The target is the regulatory protein GemA from Antarcticimicrobium sediminis, possibly a single domain of it: MARTLQRKIFAGCRELGLDADARHDLQLAATGKESLSEMSEVELTLVINRLKESGFNATSRGGKGRKKAPRADIRFCHVMWRLLHENGTVRQPGAAGLNAFIRKQFEKAWGYVPVDIDTMTEWSQIRDVVEALKGWCAREQIELDQ

The starting design is a 92-residue minibinder: NKKRRRYIVGERMARILMEILKLEGIDEGTRESIGDEMKEYIPPRMSRVKALMLVDVVEETIEQIEDMGNYSEEVKELLKELKREIEEMKKL

Backbone model:
């Protein structure tokens, strides 16, 4: 039973486009625990209920046929940030640096800034971040081979 | 030649991950979805950007497997090998 519930959680996260950090945040918010292996069946059900509130249908097939553009674009942002850091252009690596950049860059334009890029759902915001990072990489002469 | 090594390392990562997924009993739909995603990133030639995106996909999948917690000693050894391939890819 617990393994079946864990599989439903993975499928739901994949369907919603949540990466591992976003999944851990959801799990922590729903149960107080980050790791699925530490959760009881009741706690796993709480996670599933939280996913259902986000639009996941537990009876649909998870992951199959989902378009990869939002997840791929977010992944691309992380890669571009890594390349900027390796180039010496930015000081703070990883999601913390990327999230701080997004907040600083877009706070005035958007009027609000999501806490974490990995939870962003607005296509226009994701596109804005992608284009800003591509422009920065181009100015730094970093080849992206897209 | 770094581009040739990236292709070879990426192919090895893909094979190890797919073997892990078969052994862990991940449902067929999820296994197919991960397999399809991995094929997108393993062309005969691989840019550094695509190689790093592949690393991110594989690392995310490893975390999902490790979060399930209940995996065999054979899978533990394959995960160690896979993590070594990831570190090699990052250096290229």
């Amino acid at each position: 039973m617990a393994r079946t519930l864990q599989r439903k959680i993975f499928a739901g996260c994949r369907e919603l486009g949540l990466d591992a950090d976003a999944r851990h945040d959801l799990q922590l918010a729903a149960t107080g625990k980050e790791s699925l292996s530490e959760m009881s069946e009741v706690e796993l059900t709480l996670v599933i209920n939280r996913l259902k509130e986000s639009g996941f249908n537990a009876t649909s097939r998870g992951g199959k046929g989902r378009k990869k553009a939002p997840r791929a674009d977010i992944r691309f942002c992380h890669v571009m940030w890594r390349l900027l850091h390796e180039n010496g252009t930015v000081r703070q690596p990883g999601a913390a640096g990327l999230n701080a950049f997004i907040r600083k860059q877009f706070e005035k334009a958007w009027g609000y800034v999501p806490v974490d890029i990995d939870t962003m759902t607005e296509w226009s915001q994701i596109r804005d971040v992608v284009e800003a990072l591509k422009g920065w990489c181009a100015r730094e002469q970093i080849e992206l081979d897209q | 030649n770094k581009k040739r090594r990236r292709y070879i390392v990426g192919e090895r990562m893909a094979r190890i991950l797919m073997e892990i997924l078969k052994l862990e009993g991940i449902d067929e739909g999820t296994r197919e979805s991960i397999g399809d995603e991995m094929k997108e990133y393993i062309p005969p030639r691989m840019s550094r950007v695509k190689a790093l995106m592949l690393v991110d996909v594989v690392e995310e999948t490893i975390e999902q497997i490790e979060d399930m917690g209940n995996y065999s000693e054979e899978v533990k050894e394959l995960l160690k090998e896979l993590k070594r391939e990831i570190e090699e890819m990052k250096k290229l």

The target's site is mostly helical and rich in arginine (R3, R7, R14, R23, R71, R75, R82), with hydrophobic surface at F10, F76, V79 and L83. Loops around S35 and D145 complete it, and the binder initially engages mainly through helix 3. All structures and changes in binding here come from computation, not experiment. Each candidate carries binder mutations and is compared with the parent, the best design so far.

What does E32N + K90L do?

Prediction: The pair is computed to be unfavorable. Binder E32 has no steady target contact, and K90 only grazes target R82. The candidate has no reliable pose, so neither mutation can be singled out.

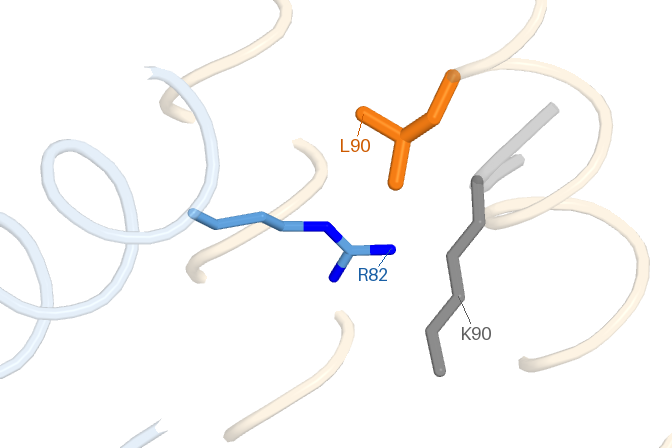
K90L near target R82, overlaid on the earlier pose, with the old side chain gray, the new one orange and the target blue. Dashes in these pictures mark polar contacts in a single prediction; the text goes by what most predictions agree on, which may be fewer bonds.

What follows from E60A?

Prediction: This is computed to be unfavorable. Binder E60, on helix 3, forms salt bridges with target R71 and R75. Alanine cannot pair with these arginines, which may explain why no dependable pose emerges.

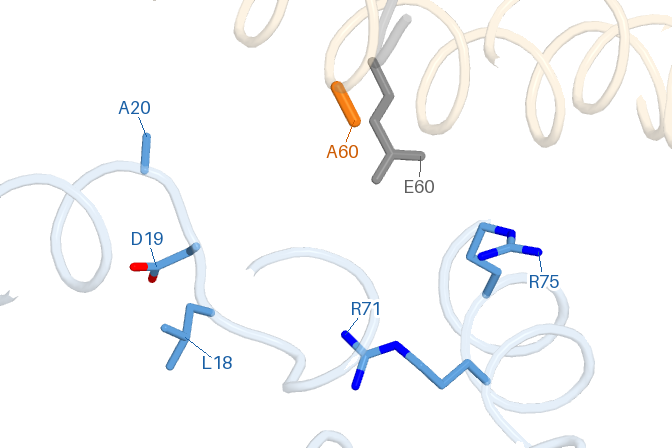
E60A with target L18, D19, A20, R71 and R75.

How does K90Y fare?

Prediction: Tyrosine is computed to be unfavorable, leaving the pose uncertain. The faint contact between binder K90 and target R82 hardly explains this; the lysine may matter to helix 4 itself.

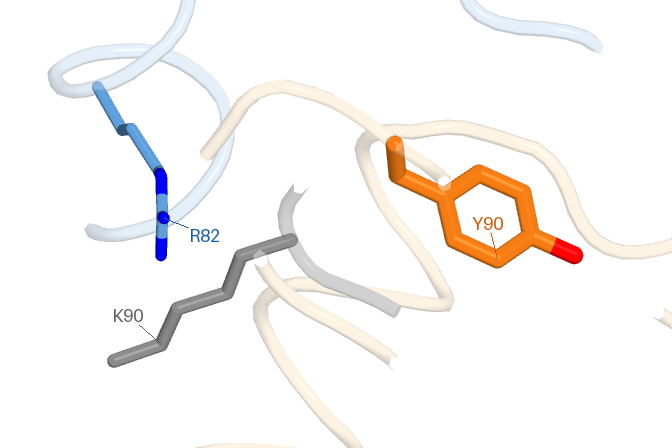
K90Y near target R82, overlaid on the earlier pose.

What about S72P?

Prediction: It is computed to be strongly favorable and becomes the parent. Neither residue at this binder loop position steadily touches the target. Elsewhere, binder I26 and T30 gain packing against target F10, and T30 also meets target R14. Proline restricts the backbone, so it may help indirectly by stiffening the loop.

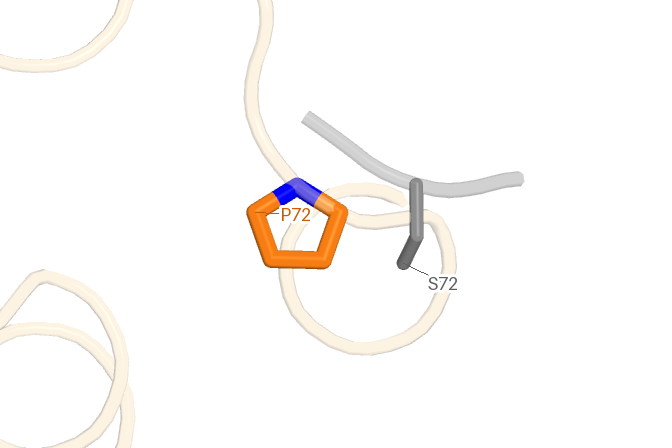
S72P, with no target residue close enough to show.

How does L21K + D27S compare?

Prediction: The combination is computed to be unfavorable. Binder L21 rests on target F10 and D27 brushes target A11, but neither replacement holds a contact. The pose shifts, parting binder E24 from target R3 and R7, and binder I26 from F10. Lysine plausibly suits that aromatic surface poorly, though D27S may contribute.

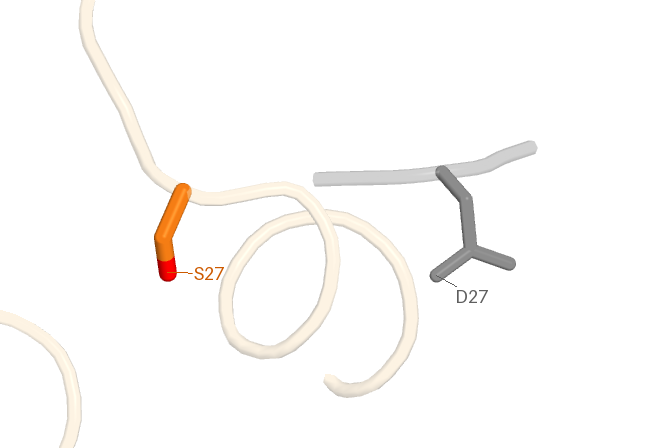
D27S, with the old binder overlaid on the new pose and no target residue nearby.

What happens with T61L?

Prediction: The change is computed to be strongly unfavorable. Binder T61 lightly touches target F10 and R14, whereas leucine makes no steady contact. Binder T30 and I34 also lose F10, and T30 loses R14, suggesting that the larger side chain disturbs its neighbors' packing.

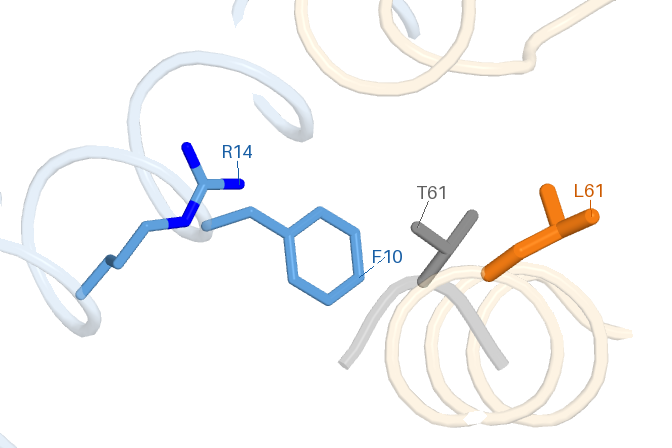
T61L with target F10 and R14.

What is the effect of R48L + E60W?

Prediction: Together they are computed to be strongly unfavorable. Binder R48 trades its salt bridge with target E86 for a glancing contact with L83. Binder W60 abandons target R71 and R75, lying against K68, A69 and P70 and hydrogen bonding to the K67 backbone. Binder L52 moves from target R82 to L83. The new packing apparently cannot replace the lost charge pairs.

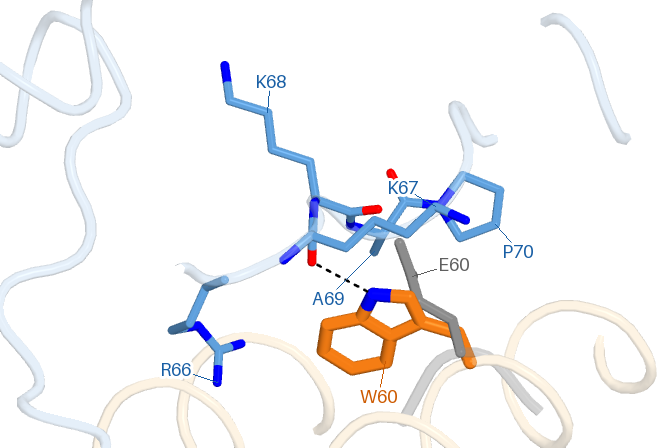
E60W with target R66 through P70, the old binder overlaid on the new pose.

Where does V57S lead?

Prediction: Serine is computed to be strongly unfavorable. Binder V57 packs against target R75, which the smaller, polar serine scarcely reaches. The pose shifts: binder K3 and R48 gain contacts at the target's C-terminal end, but binder E24 and I26 lose target R3, R7 and F10. Valine's nonpolar bulk probably helps seat helix 3.

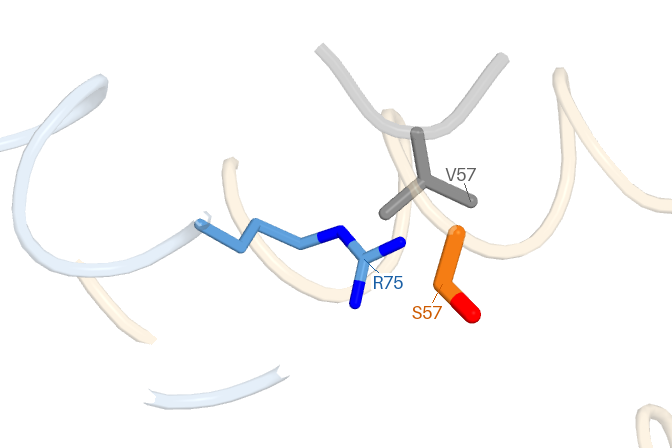
V57S with target R75.

What does R48D + V49Q bring?

Prediction: This candidate is computed to be strongly unfavorable. Binder D48 gives up the salt bridge to target E86 and sits near the like-charged D145. Binder V49 packs on target F76 and L144; glutamine leaves F76 and hydrogen bonds to the E143 and D145 backbone. The pose shifts, again costing binder E24 and I26 their contacts. Repulsion and lost hydrophobic packing could both contribute.

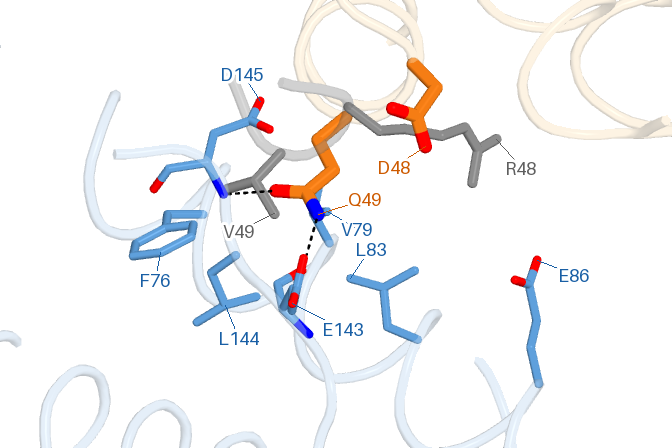
R48D + V49Q with target F76, V79, L83, E86 and E143 through D145.

How does L52Y + D67E turn out?

Prediction: The pair is computed to be roughly neutral, and the parent stays. Binder Y52 retains leucine's packing on target V79 and R82, adding L83 and a hydrogen bond to E86. Binder E67 keeps the salt bridge to target R23 and bonds to H24, but loses aspartate's hydrogen bonds to S35, L36 and S37. Gains and losses may cancel, or both mutations may matter little.

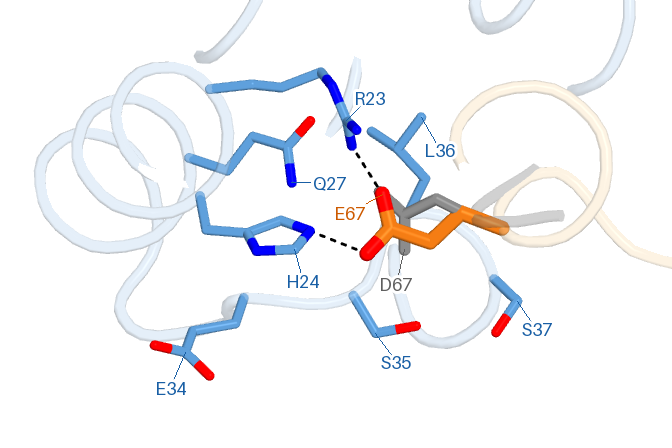
D67E with target R23, H24, Q27 and E34 through S37.

What comes of D56H?

Prediction: Histidine is computed to be unfavorable. Binder D56 packs against target R75 and forms a salt bridge with it. In a different pose, histidine touches R75 and target H78 without that bridge, suggesting that the negative charge matters.

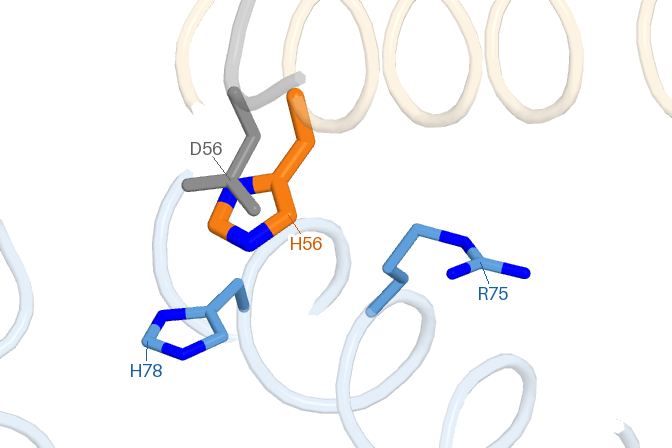
D56H with target R75 and H78.

What about R48Y + G69Q?

Prediction: These mutations are computed to be unfavorable together. Binder Y48 packs on target L83, but a hydrogen bond replaces the salt bridge to E86. Binder Q69 touches target S37 and loses glycine's backbone hydrogen bond to R3, while binder M68 loses its bond to target Q6. The loop may need glycine's flexibility, though either mutation could be responsible.

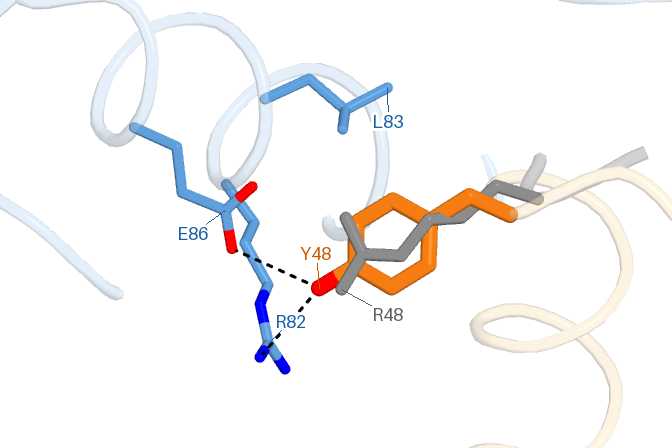
R48Y with target R82, L83 and E86.

How does I34D fare?

Prediction: It is computed to be strongly unfavorable. Binder I34, on helix 2, packs against target F10 and R14. Aspartate holds no steady contact, and the binder docks differently. Despite the nearby arginine, this position seems to need hydrophobic surface.

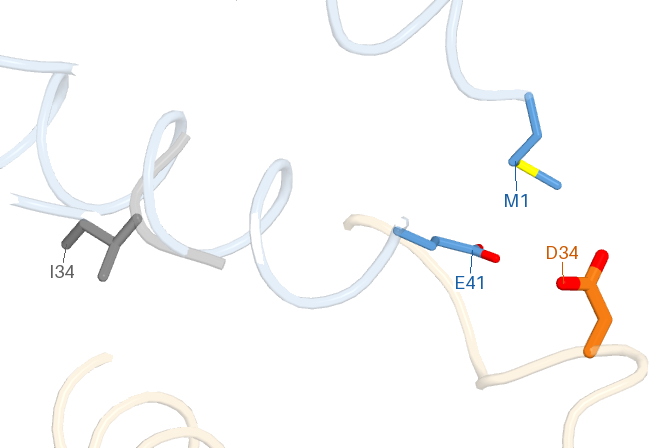
I34D with target M1 and E41, the old binder overlaid on the new pose.

What does L21F + E24F do?

Prediction: The aromatic pair is computed to be strongly unfavorable. Binder L21 packs on target F10, while E24 forms a salt bridge with target R3 and a backbone hydrogen bond to R7. In a different pose, binder F21 meets target I48 and L51, and F24 meets L44. Added bulk and lost charge may both displace helix 1.

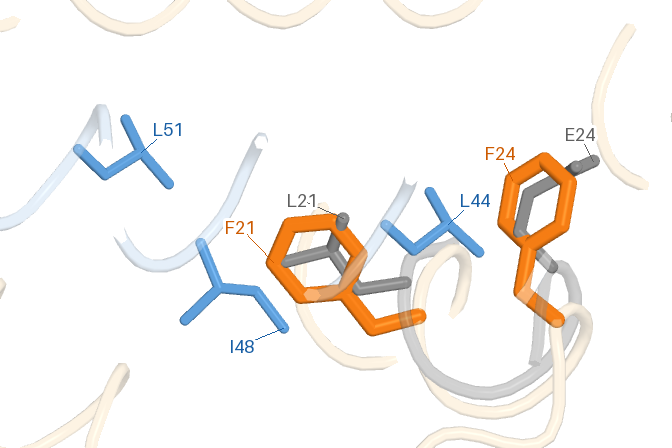
L21F + E24F with target L44, I48 and L51, the old binder overlaid on the new pose.

What follows from E11L + I26V?

Prediction: This pair is computed to be favorable and becomes the parent. Binder position 11 has no steady target contact before or after, and V26 keeps target F10 while releasing R7. Binder K3 gains target D145 and Q146, and binder Y41 gains target R75, although binder M53 loses target V79. A subtle reseating may explain the gain, but neither mutation can be credited alone.

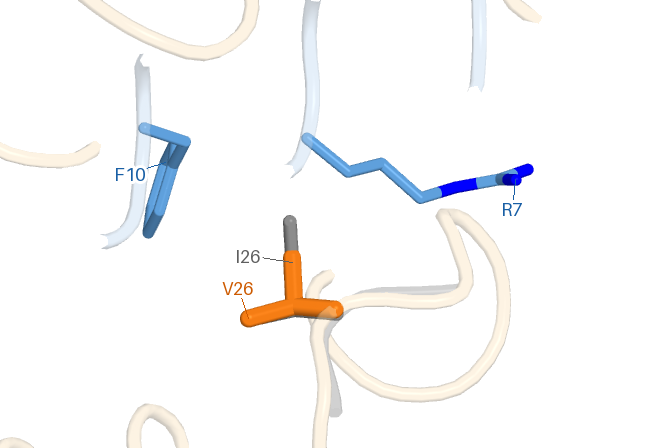
I26V with target R7 and F10.

What happens with E60L?

Prediction: Leucine is computed to be unfavorable. It packs on target D19 but forfeits glutamate's salt bridges to target R71 and R75. Binder Y41 gains a hydrogen bond to R75, apparently too little compensation. As with alanine and tryptophan, lost charge is the likely cost.

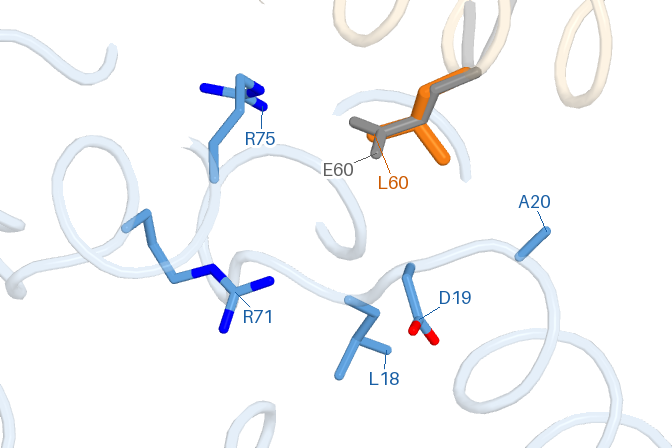
E60L with target L18, D19, A20, R71 and R75.

The best design carries S72P + E11L + I26V and is computed to be far more favorable than the start, with a confidently modelled interface: NKKRRRYIVGLRMARILMEILKLEGVDEGTRESIGDEMKEYIPPRMSRVKALMLVDVVEETIEQIEDMGNYPEEVKELLKELKREIEEMKKL

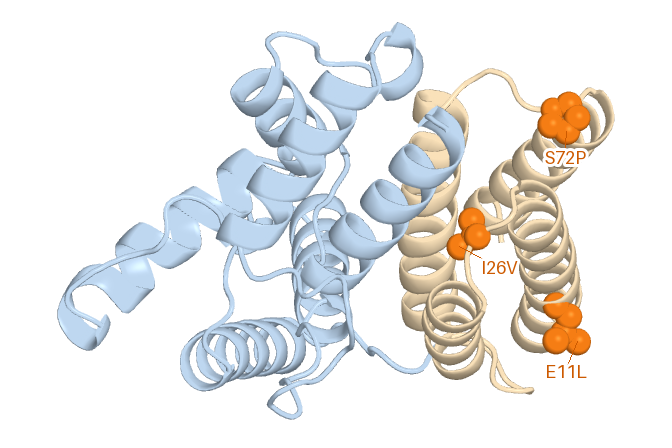
The final complex, target pale blue and binder pale orange, with mutated side chains as orange spheres.

For this target, the predictions favor acidic side chains facing its arginines: binder D56 and E60 at R75 and R71, supported in the model by E24 at R3, E37 at R14, and E63 and D67 at R23. Binder R48 supplies the opposite charge for target E86, although it is never mutated alone.

They also favor modestly sized, nonpolar packing. Binder L21, V26 and I34 surround target F10, together with T30 and T61. Binder V49, L52 and M53 cover the patch at target F76 and V79, and V57 rests against R75. Away from the interface, proline is favored at binder position 72.

The predictions argue against removing the acids at binder 56 and 60, making 34 or 57 polar, enlarging T61 to leucine, or placing tyrosine at 90. Paired mutations also caution against an acid near target D145, aromatics on helix 1 at 21 and 24, and replacing binder G69.